Designing a nanobody against a STAS domain-containing protein

Our target was a STAS domain-containing protein, or possibly one domain of it. The site combined a largely hydrophobic helical surface with an adjoining loop that offered charged side chains and exposed backbone.

The target sequence: MTTKLAVRNPGVLELIGNVDRDTVPELWKNIQSVNFDLPEMELALDKVKRFDSAGLVMLIHLLEHAKNRKCHIMLSFVPDELKILFQLYNVESVIEKHI

The starting nanobody: QVQLQESGGGLVQAGGSLRLSCAASGNTDGLDWMGWYRQAPGKERELVASILGDDFTNYADSVKGRFTISRDNAKNTVYLQMNSLKPEDTAVYYCAAREFELDYGEPTKLPLKEYWGQGTQVTVSS

Folding the sequences together gives this model.
């Protein structure tokens, strides 16, 4: 139930819970404490329960946050519905490097 | 629920500039994506520019370098600055906004809502 970014395995991160306008502010604080010390890491989305446009903006900023720390994030378990919304929100060019 | 009102259209000579405004009213909290479309007579409506959040902008190739989208969150308003206008830019310009929510506990809920303004005419004379 608690929204967080957690380590699933070495080199594999996961988002858990609701990722939306109500949870993103606290989630962003949690993200600041996570270590992005590998040149490439996986971010799994299969435990996300809700996702809205604030969550999408946060996800893109998370990818940039990791990149600023020399860590390239690859997204996994991306729901088909979310891929359609990347197109509808015109962020496919930003996201395609991370799928 | 959400209403979009465009302003700033008009007649301008080629090479000139206009700034379009789109004011959003109602329940605007979920409007992270906003954009401008245009439709010339006999043509399909096309995306001109969009902004997601404060940072993520996108432009049609035909306007890149000439048009700039921006937003003022305090006023719930999106702008389209149009410079170096060409007769080919003549169209009705429409403001659009989108909300979405994916909720895996409610799989039948429609995730996307779209809102449209009524349009503002831009005419560029040679």
């Amino acid at each position: 139930m608690t929204t967080k970014l957690a380590v699933r395995n070495p080199g594999v991160l996961e988002l858990i819970g609701n990722v939306d306008r109500d949870t993103v502010p606290e989630l962003w604080k949690n993200i600041q404490s996570v270590n992005f010390d590998l040149p490439e890491m996986e971010l799994a989305l299969d435990k996300v329960k809700r996702f809205d446009s604030a969550g999408l903006v946060m996800l893109i900023h998370l990818l940039e946050h990791a990149k600023n720390r020399k860590c390239h994030i690859m997204l996994s378990f991306v729901p088909d519905e979310l891929k359609i919304l990347f197109q509808l929100y015109n962020v496919e060019s930003v996201i395609e490097k991370h799928i | 629920q959400v209403q979009l009102q465009e302003s700033g259209g008009g007649l301008v000579q080629a090479g000139g500039s206009l700034r379009l405004s789109c004011a959003a009213s109602g329940n605007t909290d979920g409007l992270d994506w906003m954009g401008w479309y245009r439709q010339a007579p006999g043509k399909e409506r096309e995306l001109v520019a969009s902004i997601l959040g404060d940072d993520f902008t996108n432009y049609a190739d035909s306007v890149k370098g000439r048009f700039t989208i921006s937003r003022d969150n305090a006023k719930n308003t999106v702008y389209l600055q149009m410079n170096s206008l060409k007769p080919e830019d003549t169209a009705v310009y429409y403001c659009a906004a989108r909300e979405f929510e994916l909720d895996y506990g409610e799989p039948t809920k429609l995730p996307l809502k779209e809102y449209w303004g009524q349009g503002t005419q831009v005419t560029v004379s040679s």

Numbering ran sequentially along each chain, without an antibody scheme. Every structure and every effect on binding came from a model that predicted and scored the interface, and nothing was measured.

At the outset, the binder's CDR3 lay along target loop residues V48 to D52 and reached L85 and Y89. CDR2 covered the target's helical stretch from L56 to E64, and CDR1 met target S53, A54, Y89 and N90. Each candidate was made from the best design so far, the incumbent.

1. The swap G30->V in CDR1 left predicted binding essentially unchanged, and the starting design stayed. Glycine had only grazed target R21 and S53, whereas valine rested against R21. That added contact brought no evident advantage.

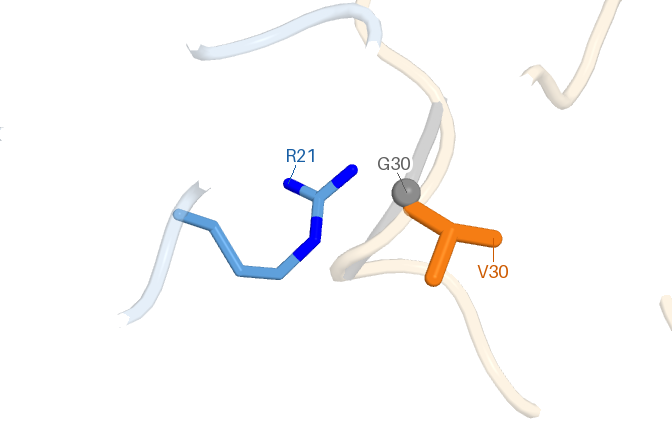
G30->V is shown beside target R21, with the old side chain in gray, the new one in orange and the target in blue. These views use one predicted model apiece and draw its polar contacts as dashes; the text follows the consensus of the predictions, so the two can differ.

2. Pairing F56->Y in CDR2 with F100->G in CDR3 gave a candidate that ranked worse. Tyrosine kept target I60 but traded H61 and E64 for V91 and V94. Glycine retained a backbone hydrogen bond to target Y89 while losing the ring's packing against F51, D52, L85 and Y89. Uncovering that surface was a plausible cost, though the swaps were not separated.

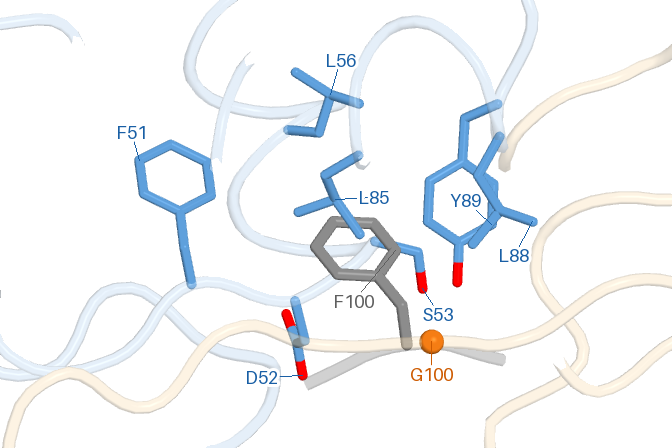
F100->G is shown among target residues including F51, D52, L85 and Y89.

3. With F56->K and L102->G, the nanobody was far less likely to bind, by the model. In the incumbent, F56 had covered target I60, H61 and E64, while L102 touched E81 and made a backbone hydrogen bond with F51. The candidate could not be placed reliably, so blaming the loss of either hydrophobic side chain remained an inference.

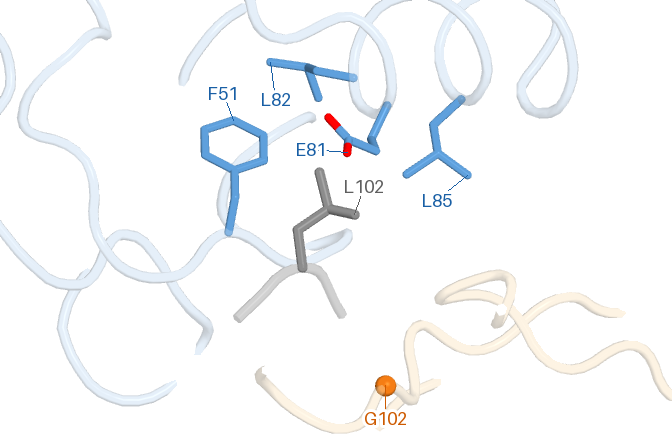
L102->G is laid onto the earlier design's pose, with target F51, E81, L82 and L85.

4. D55->S in CDR2 ranked level with the incumbent and was not kept. Both side chains merely brushed target H61. Elsewhere, binder G30 gained a backbone hydrogen bond to target S53 and binder L112 met target L88, to no apparent effect.

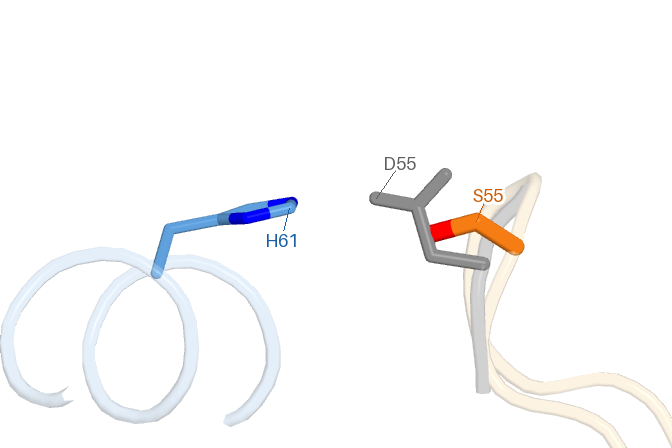
D55->S appears next to target H61.

5. The combination of E99->S and F100->G was disfavored by the calculation. Position 99 hardly reached the target with either residue, while glycine again gave up the ring's packing. Binder W33 also lost its hydrogen bond to target N90, and binder R98 its backbone bond to target Y89, as in candidate 2. The shared pattern pointed toward F100, without isolating it.

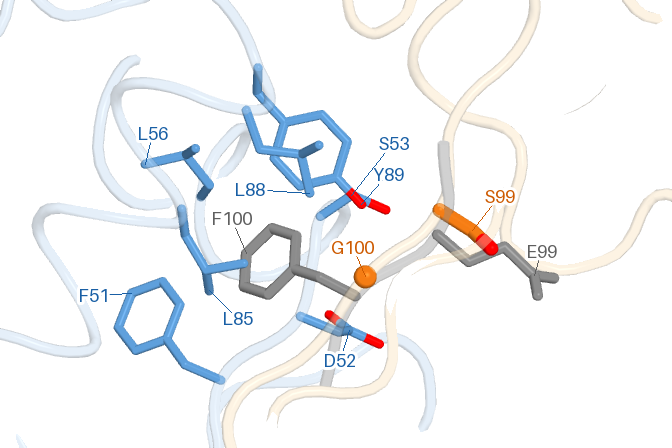
F100->G and E99->S are shown with target residues including F51, L85, L88 and Y89.

6. L52->R, alone in CDR2, sharply reduced predicted binding. Leucine had nestled against target L56, V57 and Y89, and the arginine variant had no trustworthy pose. Most likely this hydrophobic patch could not accommodate a long, charged side chain, which is costly to remove from water.

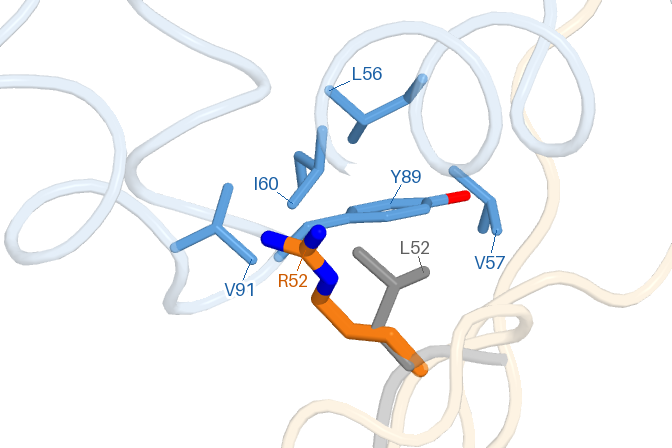
L52->R is laid onto the earlier design's pose, with target L56, V57, I60, Y89 and V91.

7. P107->D in CDR3 ranked better and became the incumbent. Neither residue held a lasting contact with the target. However, backbone hydrogen bonds appeared from binder G30 to target S53 and from binder E99 to target Y89, and binder L110 settled against target L85. Removing proline's constraint may have let the loop sit more comfortably.

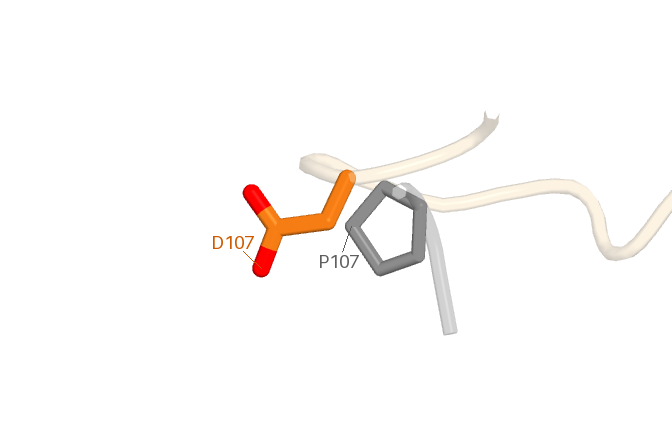
P107->D is shown with no target residue near enough to draw.

8. For N58->K in CDR2, the calculation showed no real preference, so the incumbent stood. Asparagine had both touched target N90 and hydrogen-bonded to its backbone. Lysine kept only the packing, which suggested that this bond was dispensable.

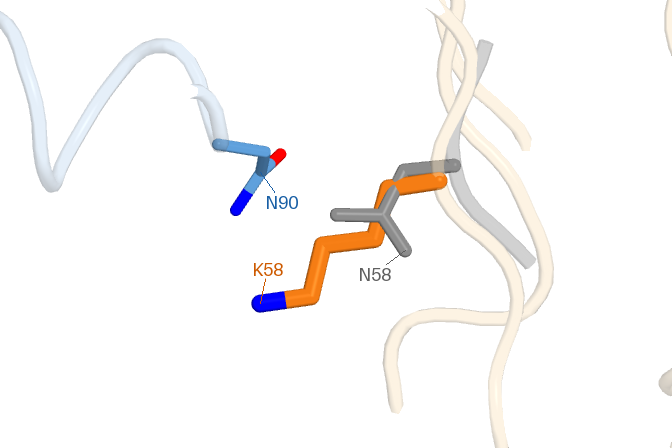
N58->K is shown beside target N90.

9. A candidate carrying S50->T and Y104->L was superior by the score, and both swaps went forward. Threonine gave up serine's hydrogen bond to target N90. Leucine stopped packing against target K49 but kept the backbone bond to it, along with contacts to V48 and P79. Nearby, binder L102 gained packing on target F51. A smaller hydrophobic residue may have fitted this loop better, but neither swap could be credited alone.

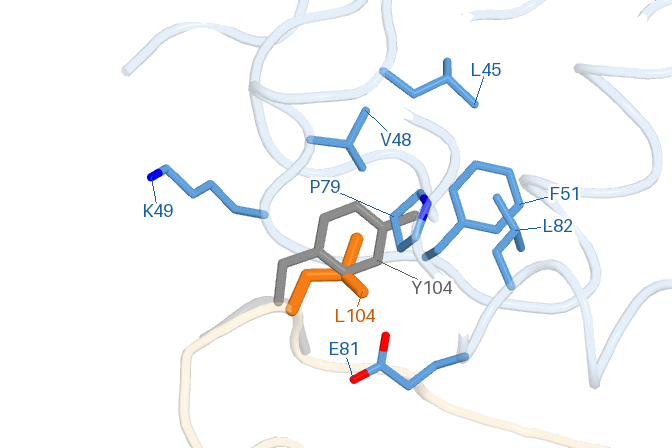
Y104->L is shown among target residues including V48, K49, F51 and P79.

10. F56->Y together with N58->K reduced predicted binding. In this incumbent, F56 lay against target V91 and V94; tyrosine instead met I60 and H61 and hydrogen-bonded to E64. Lysine replaced the bond to target N90's backbone with packing. Since lysine alone had been neutral earlier, suspicion fell on tyrosine, although its contacts did not explain the decline.

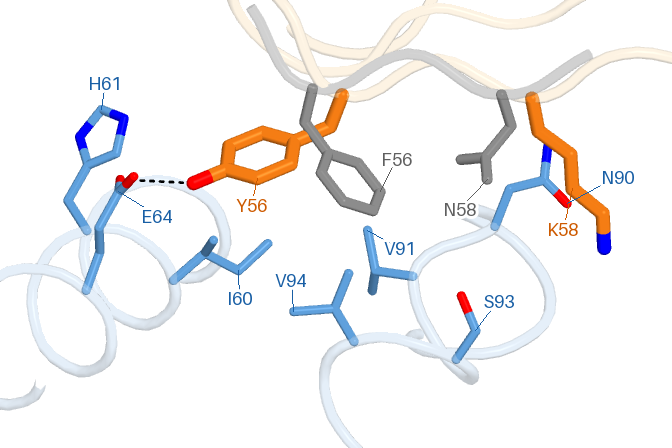
F56->Y and N58->K appear with target residues including I60, H61, E64 and N90.

11. R98->H with E101->S, both in CDR3, ranked far worse. Histidine still touched target Y89, but the hydrogen bonds from position 98 to L88 and Y89 were gone. Serine made a hydrogen bond to target R50 where glutamate had formed a salt bridge. Binder D32, W33 and L52 also lost contacts, so weaker polar anchoring at either position may have loosened the wider interface.

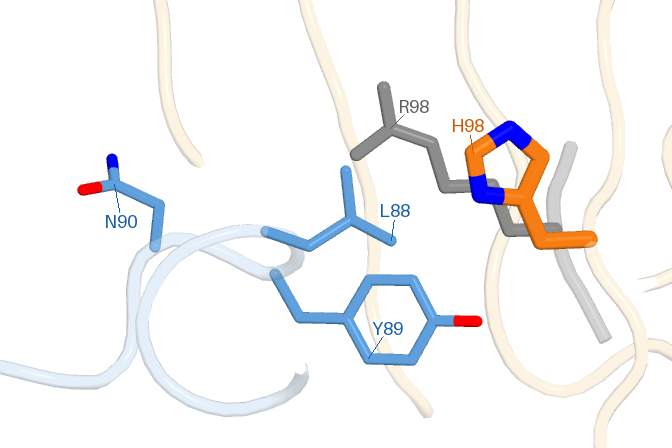
R98->H is shown with target L88, Y89 and N90.

12. Combining N58->K with P111->D made the nanobody more likely to bind, by the model, and both swaps entered the incumbent. Lysine again exchanged a hydrogen bond for packing at target N90, while position 111 had no persistent contact before or after. Binder L104 gained packing on target K49, but binder W33, L102 and L110 lost contacts. Lysine's earlier neutrality hinted at a role for P111->D, though the contacts offered no clear explanation.

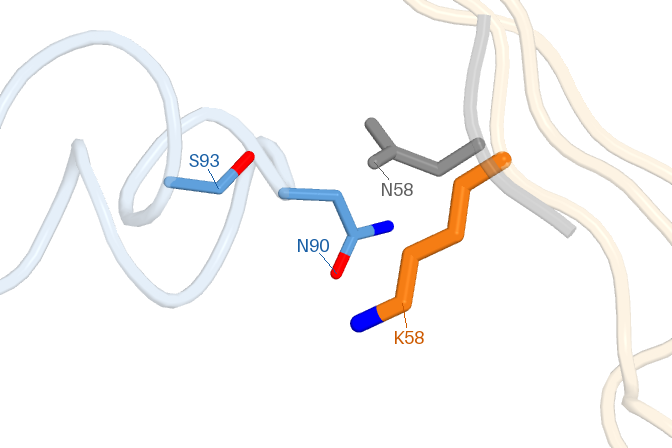
N58->K is shown near target N90 and S93.

13. The pair L102->P and G105->N was strongly disfavored by the calculation, and no dependable pose emerged. L102 had lain against target E81, L82 and L85 and bonded to the backbone of F51, whereas G105 only skimmed target K49. Proline lacks an amide hydrogen and could have broken that backbone pairing, though losing glycine's flexibility might also have mattered.

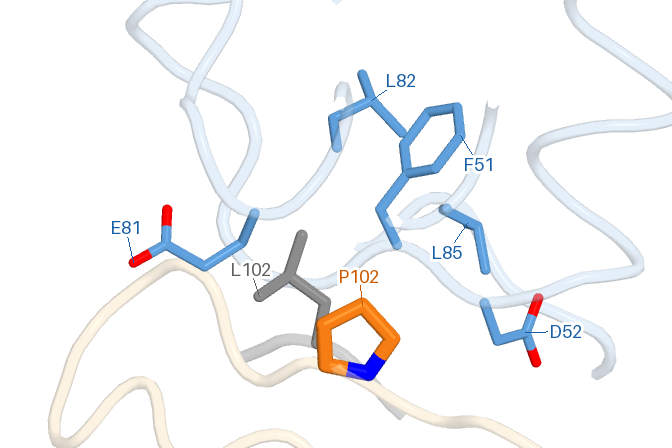
L102->P is shown with target F51, D52, E81, L82 and L85.

14. L52->Y plus F100->L proved far inferior by the score. Tyrosine added packing on target L56 and V91 and hydrogen bonds to the backbone of S53 and V57. Leucine kept target L85 and Y89 and gained backbone bonds, but no longer packed against F51, D52, S53 or L56. Binder R98 and E99 lost their backbone bonds to target Y89. Either crowding at 52 or poorer filling at 100 could have outweighed the new contacts.

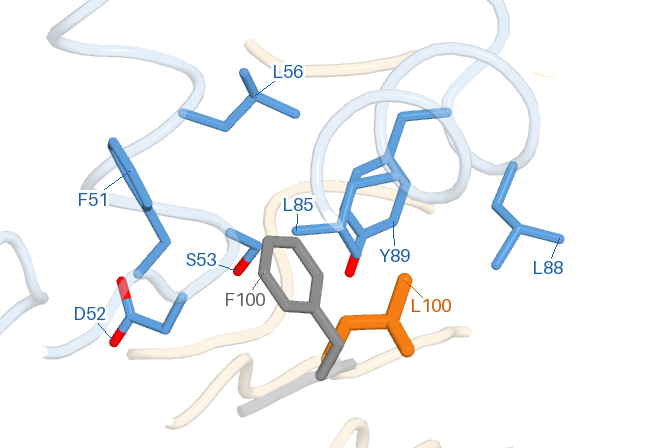
F100->L appears among target residues including F51, S53, L85 and Y89.

15. After F56->L and D103->Q, predicted binding was about the same, and neither swap was retained. The binder's new leucine held target I60 but lost H61 and E64. Glutamine leaned on target R50, where aspartate had only grazed K49, and binder D55 gained a hydrogen bond to target H61. Both swaps may have been tolerated, or their effects may have cancelled.

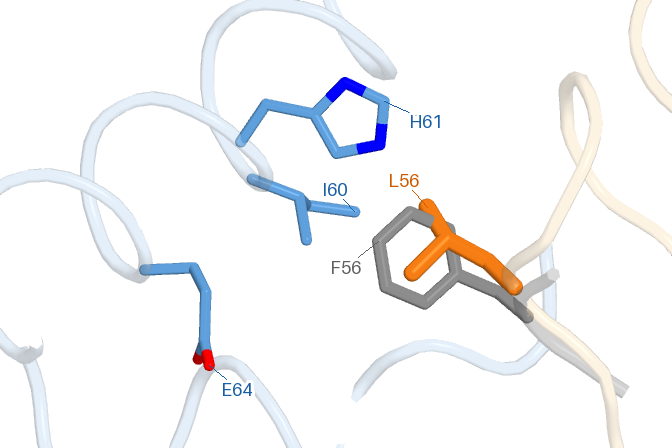
F56->L is shown with target I60, H61 and E64.

16. The single swap L102->V ranked worse. Valine preserved the backbone bond with target F51 but lost leucine's packing against E81, L82 and L85. Here the side chain was tested by itself, and the result suggested that hydrophobic character was not enough without leucine's reach.

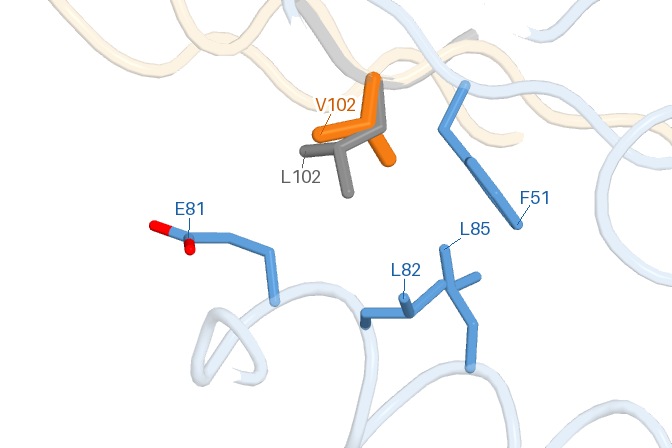
L102->V is shown with target F51, E81, L82 and L85.

17. G30->D in CDR1 was neither favored nor disfavored by the calculation, and the incumbent remained. Aspartate kept the backbone bond to target S53 and formed a salt bridge with R21, but it also approached the negatively charged target D52. Attraction and repulsion may have offset each other.

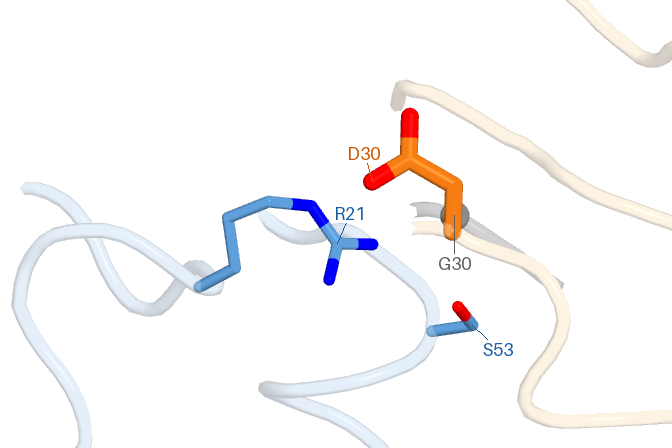
G30->D is shown with target R21 and S53.

The best design overall was candidate 12, which carried S50->T, N58->K, Y104->L, P107->D and P111->D. It ranked far better than the start, and its interface was predicted with confidence.

The final sequence: QVQLQESGGGLVQAGGSLRLSCAASGNTDGLDWMGWYRQAPGKERELVATILGDDFTKYADSVKGRFTISRDNAKNTVYLQMNSLKPEDTAVYYCAAREFELDLGEDTKLDLKEYWGQGTQVTVSS

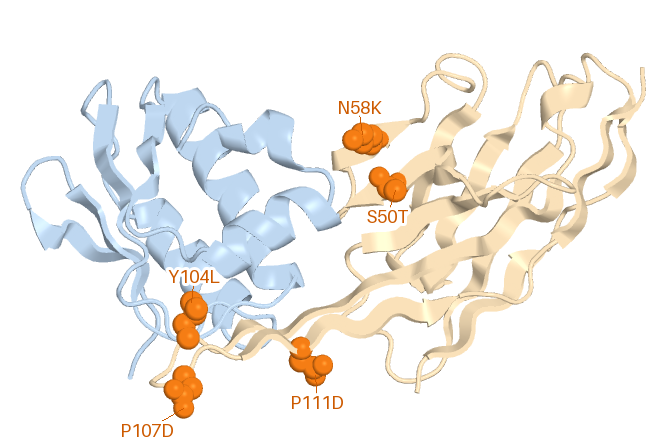
The whole final complex is shown with the target in pale blue, the binder in pale orange and the side chains that differ from the start as orange spheres.

So what did this target want? The predictions favored well-fitted hydrophobic side chains at the center: binder L52 against target V57 and Y89, the ring of binder F100 across target F51, L56, L85 and Y89, and binder L102 reaching target E81, L82 and L85. Around them, the favored designs paired the backbone of binder 102 and 104 with target F51 and K49. They also kept binder R98 bonded to target L88 and Y89, and an acidic E101 opposite target R50.

The predictions further favored aspartate over proline at binder 107, away from direct contact. Threonine at 50 with leucine at 104, and lysine at 58 with aspartate at 111, were supported only as pairs. The swaps tried at binder 30 and 55 made little difference.

The clearest things to avoid, by the model, were arginine at binder 52 and a shortened side chain at 102. Paired swaps also cautioned against removing the ring at 100, placing tyrosine at 52 or 56, putting proline at 102, and replacing R98 and E101 together. Added contacts at the rim did not by themselves improve predicted binding, and every favored candidate left the central side chains in place.